Q: A phenylalanine and two histidines lie on the strands of this target, a DUF2188 domain-containing protein from Cupriavidus. What are the starting sequences?

Target: MVGHNVHVVPAGDRWAVVADGGHGRETFRTQEEAVASGTEKARQREVDLFVHGRDGQTRARNSYGQDPHNIRGRPM

Starting minibinder, 92 residues: SVKKAVKRKLKEFKRMINYYLRLFKKRKKLTPEQKKIKKYIKKQRRKTIKYFENNFLKSGKASEKEVLKAYEDIQVDFLVFIFDKMLENGIV

Co-folded model of the target and the binder:
Amino acid sequence: MVGHNVHVVPAGDRWAVVADGGHGRETFRTQEEAVASGTEKARQREVDLFVHGRDGQTRARNSYGQDPHNIRGRPM
Amino acid sequence: SVKKAVKRKLKEFKRMINYYLRLFKKRKKLTPEQKKIKKYIKKQRRKTIKYFENNFLKSGKASEKEVLKAYEDIQVDFLVFIFDKMLENGIV
């Protein structure tokens, strides 16, 4: 299914950005680099970005397409 | 060693799975769809444990690199497919 959310996930000693249901996997040395790439991909696709820690637990969620009123948005 | 790598990665995997399963336990009542997702996660936990045991602990030819790669793929698959289903059904 096209339009899946973007995930930043641990990948050994590196970090992976997974988009498009797995079709767009890229790896980066640092979480910061992966988050930067994942943010751009999520923004372009108008989906959410989820950042997972090394234990797989979700650390952050950023929304780019489900809130048309982005004035003084409330944190989730 | 391969045995230590398998033990370490299974411990990490179980911790991740148990974290997400705890989210289901916080609810007193689950919808039918939420119950199906919970069952699927438990099944994947069981399959993953057996996979590591059969392919890495019983094999004399596996390497630590192969264990780490298999774990990476399994973790990514879980977070891509299962997480989004939990999200669609209000668990995360």
């Amino acid at each position: 299914m096209v339009g899946h959310n973007v995930h930043v996930v641990p990948a050994g000693d590196r970090w992976a950005v997974v988009a498009d249901g797995g079709h767009g996997r890229e790896t980066f040395r640092t979480q910061e680099e992966a988050v930067a790439s994942g943010t751009e991909k999520a923004r372009q696709r108008e989906v959410d970005l989820f950042v997972h820690g090394r234990d797989g637990q979700t650390r952050a969620r950023n929304s780019y397409g489900q809130d048309p009123h982005n004035i003084r948005g409330r944190p989730m | 060693s391969v045995k230590k790598a398998v033990k370490r990665k299974l411990k990490e995997f179980k911790r991740m799975i148990n974290y997400y399963l705890r989210l289901f336990k916080k609810r007193k009542k689950l919808t039918p769809e939420q119950k199906k997702i919970k069952k699927y996660i438990k099944k994947q936990r069981r399959k993953t444990i057996k996979y590591f045991e059969n392919n890495f602990l019983k094999s004399g030819k596996a390497s630590e690199k192969e264990v780490l790669k298999a774990y990476e793929d399994i973790q990514v698959d879980f977070l891509v497919f299962i997480f989004d289903k939990m999200l669609e059904n209000g668990i995360v």

A: The binder sets helices 1 and 3 against those strands and the neighbouring loops. Every structure and binding effect here is computed, not measured.

Q: The first step is M16I+L79I. Binder Met16, on helix 1, rests against target Asp55 and Gly56; Leu79, on helix 3, against Val9 and His52. What happens?

A: Predicted affinity increases, making this the running best. Ile16 meets target Arg54 and Gly56, while Ile79 keeps leucine's partners. Binder Gln75 gains a hydrogen bond to the target's Pro10 backbone, though Tyr20 loses one to Gly56. Isoleucine's branching may seat the helices better, but neither substitution is isolated.

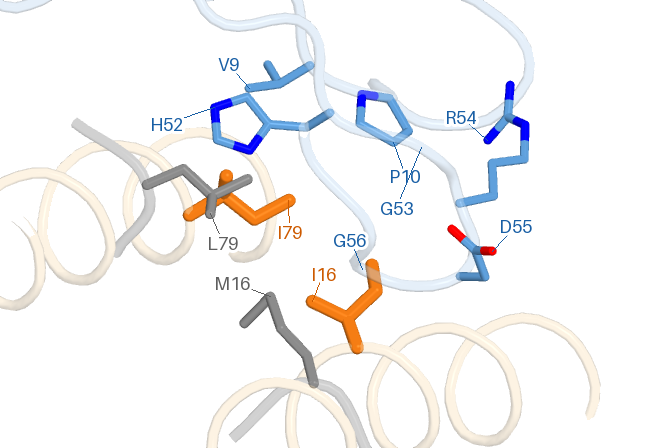
L79I and M16I near target Val9, His52, Arg54 and Gly56, with old side chains gray, new ones orange and target residues blue. Here and below, any dashes link polar atoms that lie close in one sampled model; the discussion ignores those that don't recur across predictions.

Q: What about R15K+D73N? Binder Arg15 touches target Asp55, and Asp73 began in a salt bridge with Arg25.

A: Predicted affinity holds about level, so the running best stays. Lys15 still touches Asp55, while Asn73 only grazes Arg25, suggesting that a charge at 73 is dispensable here.

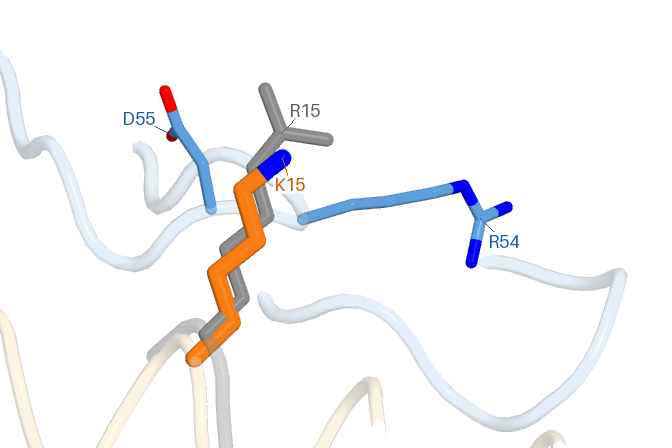
R15K beside target Arg54 and Asp55.

Q: And K3R+D84E? Binder Lys3 has no lasting target contact; Asp84, on helix 3, hydrogen-bonds to target His7.

A: Predicted affinity increases, and both carry forward. Glu84 lies against His7 and hydrogen-bonds to both it and target Asn5. Since Arg3 makes no steady contact, glutamate's longer reach is the likelier cause.

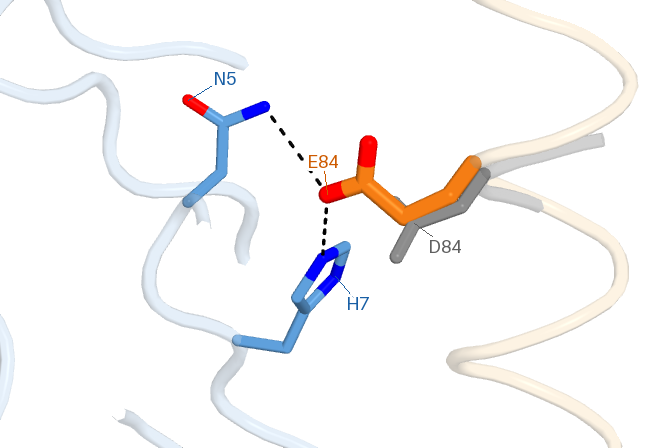
D84E with target Asn5 and His7.

Q: In D73Q+F83V, binder Asp73 only brushes target Arg25, while Phe83, on helix 3, contacts His7, Phe50, His52, Thr58 and Ile71. How does that fare?

A: Predicted affinity decreases sharply. Gln73 hydrogen-bonds to Arg25, Val83 retains only the histidines, and helix 1 loses salt bridges to target Asp13 and Arg54. The binder may have shifted, and either substitution could be responsible.

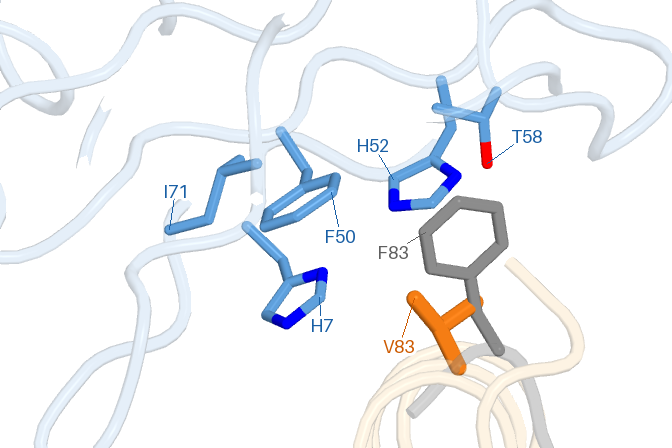
F83V among target His7, Phe50, His52, Thr58 and Ile71.

Q: Y20W+F83M replaces the same phenylalanine, plus binder Tyr20, which skims target His52 and Gly56. What follows?

A: A large decrease in predicted affinity. No reliable binding pose emerges, so contacts cannot explain it.

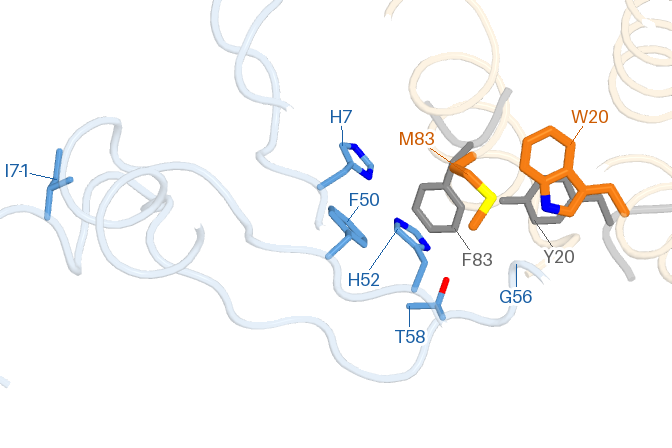
F83M and Y20W with target His7, Phe50, His52 and Gly56.

Q: Consider E84K+I91A. Binder Glu84 bonds to target Asn5 and His7; Ile91, in a loop, has no regular partner.

A: Predicted affinity decreases steeply. Lys84 loses both hydrogen bonds and merely grazes target Asp20. Lysine cannot accept hydrogen bonds as a carboxylate does, which probably matters, though Ala91 may contribute.

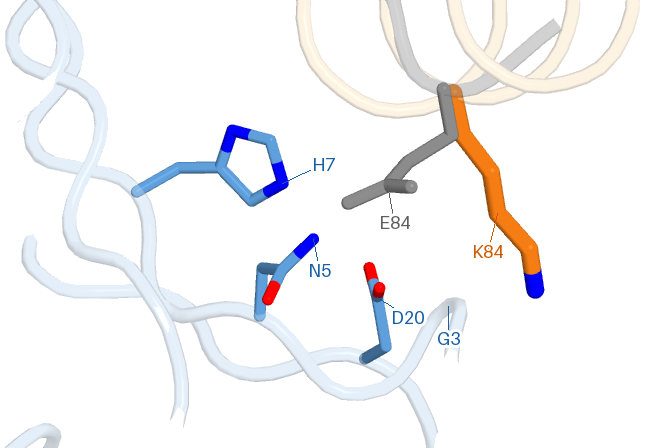
E84K near target Asn5, His7 and Asp20.

Q: What of I79L+V80P? Binder Ile79 sits on target Val9 and His52, and Val80 on His7 and Val18.

A: There is little change in predicted affinity, and neither is kept. Leu79 loses His52, while Pro80 adds Val9 to valine's contacts. Proline usually strains a helix, but its compact nonpolar ring may suit this surface.

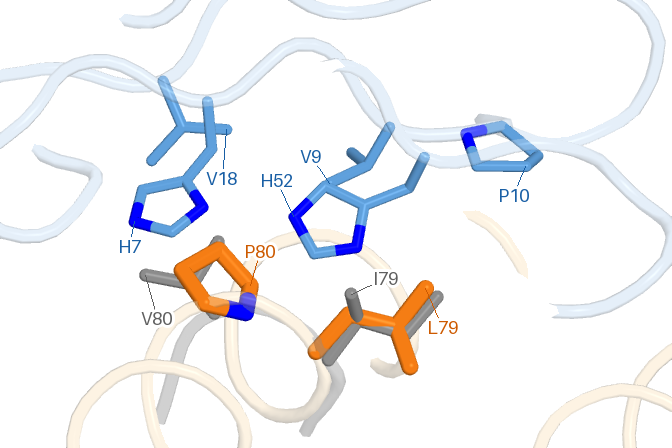
V80P and I79L against target His7, Val9, Val18 and His52.

Q: K7L+L10I alters binder Lys7 and Leu10 on helix 1, neither in steady contact with the target. Any effect?

A: Predicted affinity increases, giving a new running best. The new residues also stay off the target, so contacts offer no explanation; the binder's own packing may be involved.

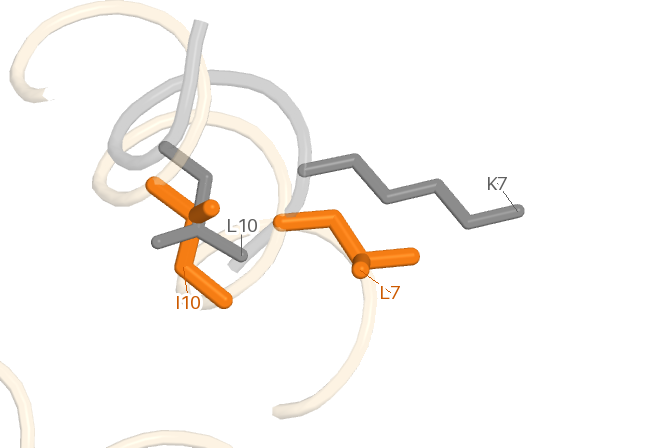
K7L and L10I, with no target residue near enough to draw.

Q: With R15N+L87A, binder Arg15 starts against target Asp55, and Leu87, on helix 3, against Phe50. What is the result?

A: Predicted affinity decreases greatly. Both contacts vanish. Alanine is probably too short to cover the aromatic ring, and asparagine lacks arginine's reach and charge, but their shares are unknown.

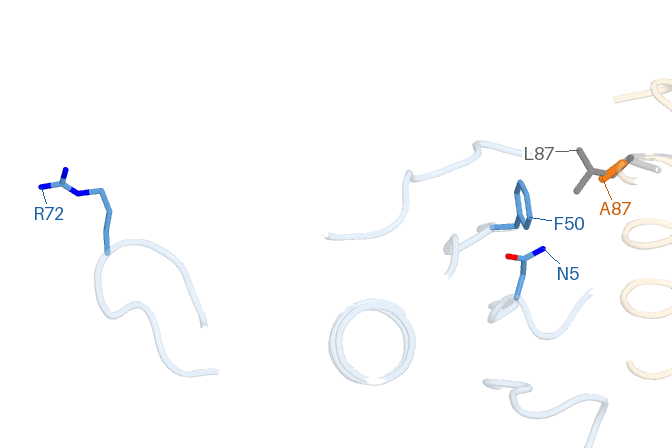
L87A near target Asn5, Phe50 and Arg72.

Q: And E72A+V92Q? Binder Glu72, on helix 3, lies along target Ala11 and Gly12; the terminal Val92 brushes Ile71.

A: Here predicted affinity decreases. Ala72 keeps only Ala11, and Gln92 has no steady contact. Glutamate may fit this loop edge better, though the substitutions cannot be separated.

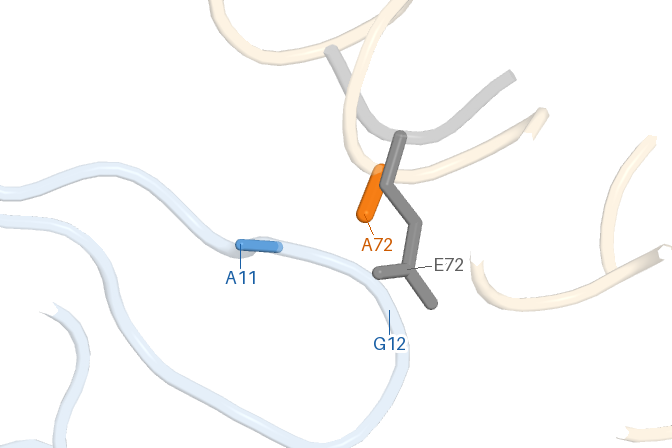
E72A beside target Ala11 and Gly12.

Q: How does D77R+L87Y do? Binder Asp77 forms a salt bridge with target Arg25, and Leu87 touches Phe50.

A: It brings a large decrease in predicted affinity. Arg77 loses the bridge, though binder Asp73 forms one instead. Tyr87 still meets Phe50, but helix 1 loses contacts with target Arg54 and Asp55. Repulsion from Arg25 or tyrosine's bulk could be responsible.

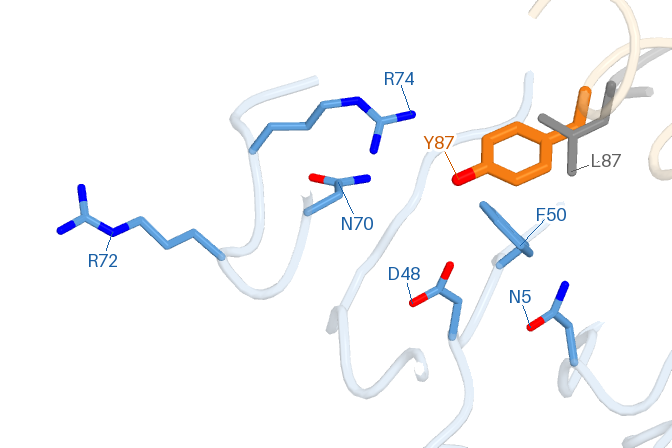
D77R's companion substitution, L87Y, near target Asp48, Phe50 and Arg72.

Q: Take E72L+V80A, where binder Glu72 touches target Ala11 and Gly12, and Val80 touches His7 and Val18.

A: Predicted affinity decreases. Leu72 moves to target Arg25 and Thr27, its backbone hydrogen-bonding to Arg25, while Ala80 loses Val18. A shifted pose and thinner nonpolar packing may both contribute.

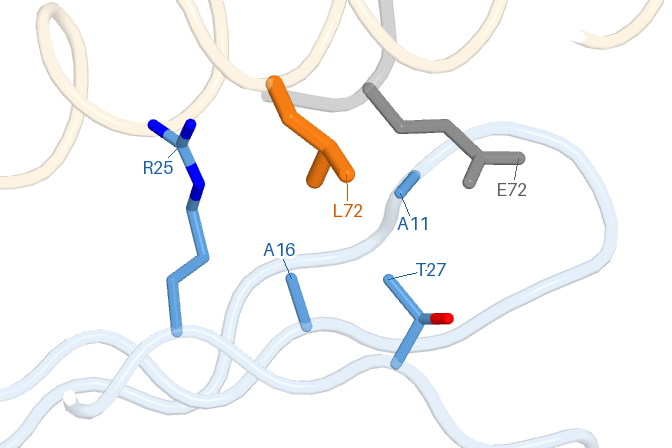
E72L near target Ala11, Arg25 and Thr27, with the old binder laid onto the new pose.

Q: In F83Y+E84P, binder Phe83 starts on target His7, Phe50, His52 and Thr58, and Glu84 bonds to Asn5 and His7. What happens?

A: The pair decreases predicted affinity. Tyr83 loses His7, and Pro84 scarcely reaches it. Glutamate's missing hydrogen bonds are a plausible cause, and proline may also disturb the helix.

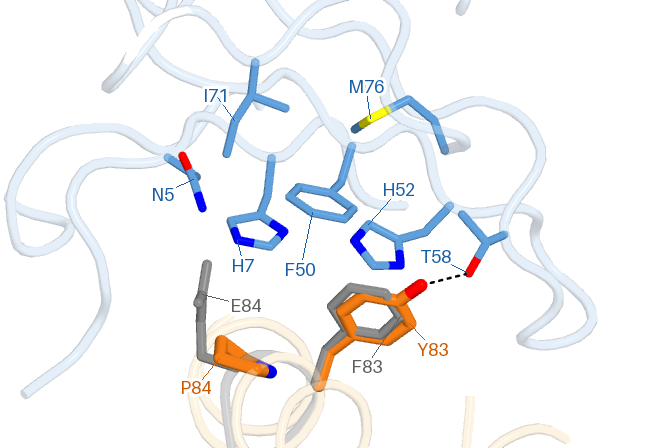
F83Y and E84P with target Asn5, His7, Phe50 and His52.

Q: What about V76A+L87E? Binder Val76, on helix 3, nestles against target Val9, Ala11 and Arg25; Leu87 meets Phe50.

A: Predicted affinity decreases markedly. Ala76 keeps only Arg25, and binder Glu84 loses its bond to target Asn5. Glu87 still touches Phe50, but a charge probably suits that ring poorly, and alanine likely underfills valine's place.

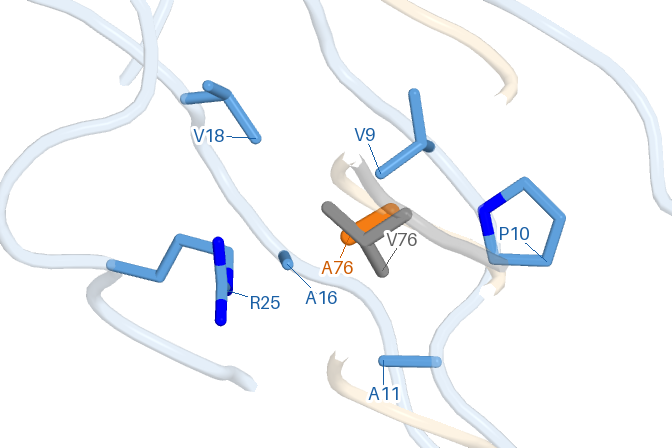
V76A near target Val9, Ala11 and Arg25.

Q: V76M+D77Y changes that valine again, along with binder Asp77, the salt-bridge partner of target Arg25. How does it compare?

A: The decrease in predicted affinity is large. Met76 trades target Ala11 for Val18, and Tyr77 has no steady contact. Losing the charge pair probably hurts, and methionine may fit less neatly than valine.

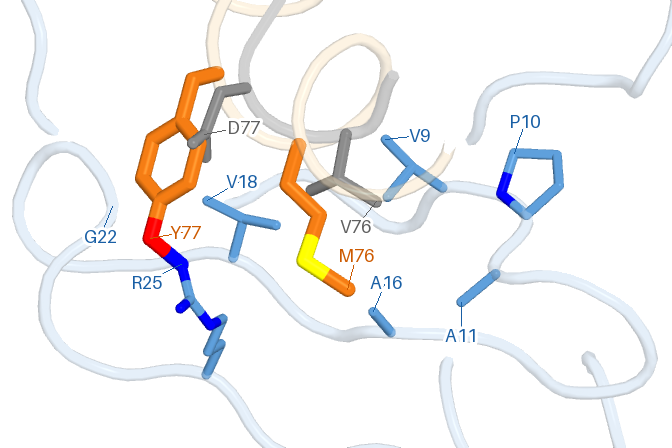
V76M and D77Y with target Val9, Ala11, Val18 and Arg25.

Q: And E12R+E84L? Binder Glu12, on helix 1, pairs with target Arg54; Glu84 bonds to Asn5 and His7.

A: Predicted affinity decreases drastically, with no dependable pose to inspect. On chemical grounds, Arg12 could repel Arg54, and leucine's side chain cannot hydrogen-bond.

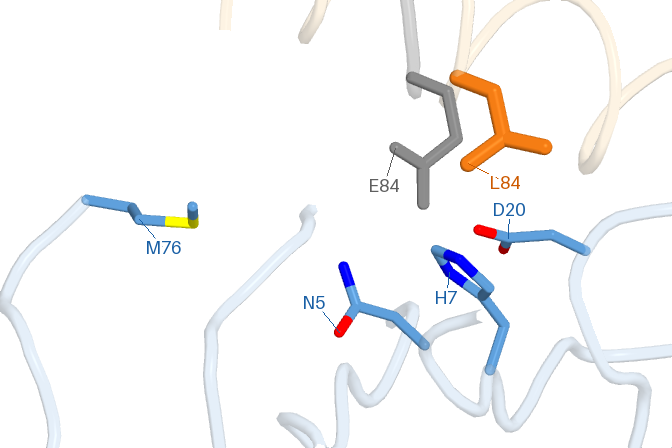
E84L near target Asn5, His7 and Asp20.

Q: In K9R+F83T, binder Lys9, on helix 1, grazes target Gly12, while Phe83 covers His7, Phe50, His52 and Thr58. What is the outcome?

A: Predicted affinity increases, and this becomes the running best. Binder Arg9 and Arg8 both form salt bridges with target Asp13, while helix 1 releases Arg54. Thr83 keeps Phe50 and both histidines, so position 83 need not be aromatic. The new bridges may drive the gain, but neither substitution is tested alone.

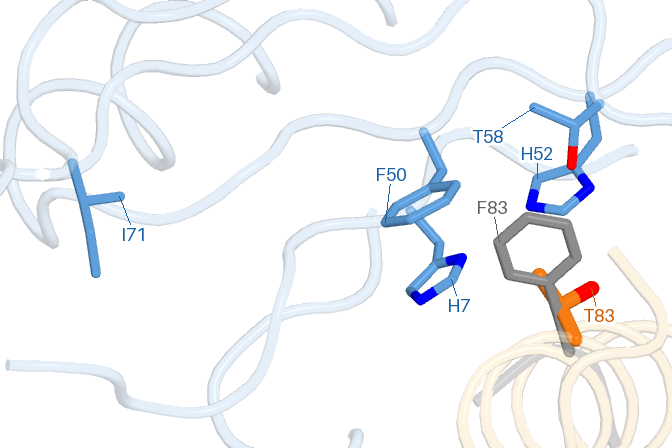
F83T among target His7, Phe50, His52 and Thr58.

Q: What does R9K+E72L do? Binder Arg9 pairs with target Asp13, and Glu72 touches Ala11.

A: Predicted affinity decreases sharply. Lys9 loses the bridge. Leu72 keeps Ala11, but binder Tyr71 and Gln75 let go of target Gly12. Arginine's broad charged tip may hold this loop better, although Leu72 also featured in an earlier decrease.

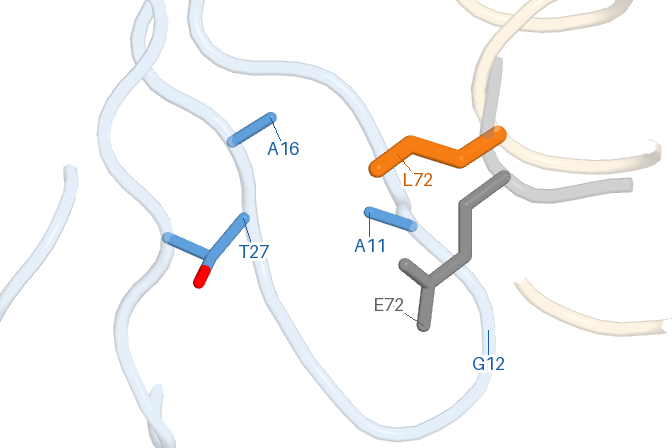
E72L near target Ala11, Gly12 and Thr27.

Q: And Y20F+L68E? Binder Tyr20 now rests on target Gly56 and hydrogen-bonds to its backbone; Leu68, on helix 3, skims Gly12.

A: Predicted affinity increases, and both are kept. Phe20 stays on Gly56 without the bond, Glu68 has no steady contact, and binder Arg9 gains Gly12. The hydroxyl seems dispensable, but the contacts do not clearly explain the gain.

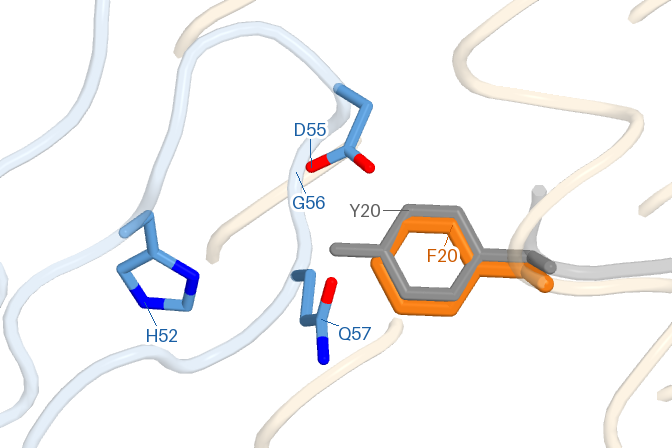
Y20F near target His52, Gly56 and Gln57.

Q: Which design is best overall?

A: That one, with a confidently modelled interface and predicted affinity far above the start. It carries K3R+K7L+K9R+L10I+M16I+Y20F+L68E+L79I+F83T+D84E.

Final sequence: SVRKAVLRRIKEFKRIINYFLRLFKKRKKLTPEQKKIKKYIKKQRRKTIKYFENNFLKSGKASEKEVEKAYEDIQVDFIVFITEKMLENGIV

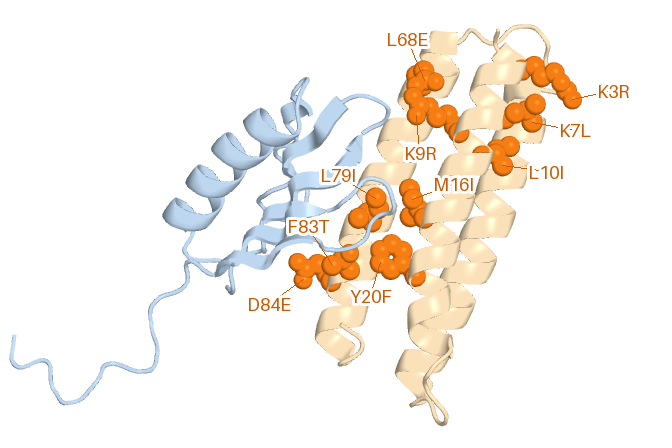
The final complex, with the target pale blue, the binder pale orange and side chains that differ from the start as orange spheres.

Q: What does this target want from a binder?

A: Substitutions came in pairs, so individual preferences are inferences. On helix 3, the predictions favor compact nonpolar residues, Val76, Ile79 and Val80, over the target's strands around Val9, Val18 and His52. Threonine serves at 83, against Phe50 and the histidines. Around this core, they favor binder Glu84 for hydrogen bonds to target Asn5 and His7, Asp77 opposite Arg25, and Glu72 beside Ala11.

On helix 1, they favor arginines at 8 and 9 facing target Asp13, with Ile16 and Phe20 against the loop holding Asp55 and Gly56.

They argue against giving up the acids at binder positions 72, 77 and 84, and against alanine or methionine at 76. Leu87 also seems worth keeping: although it is not among the final contacts, every step replacing it brings a large decrease in predicted affinity.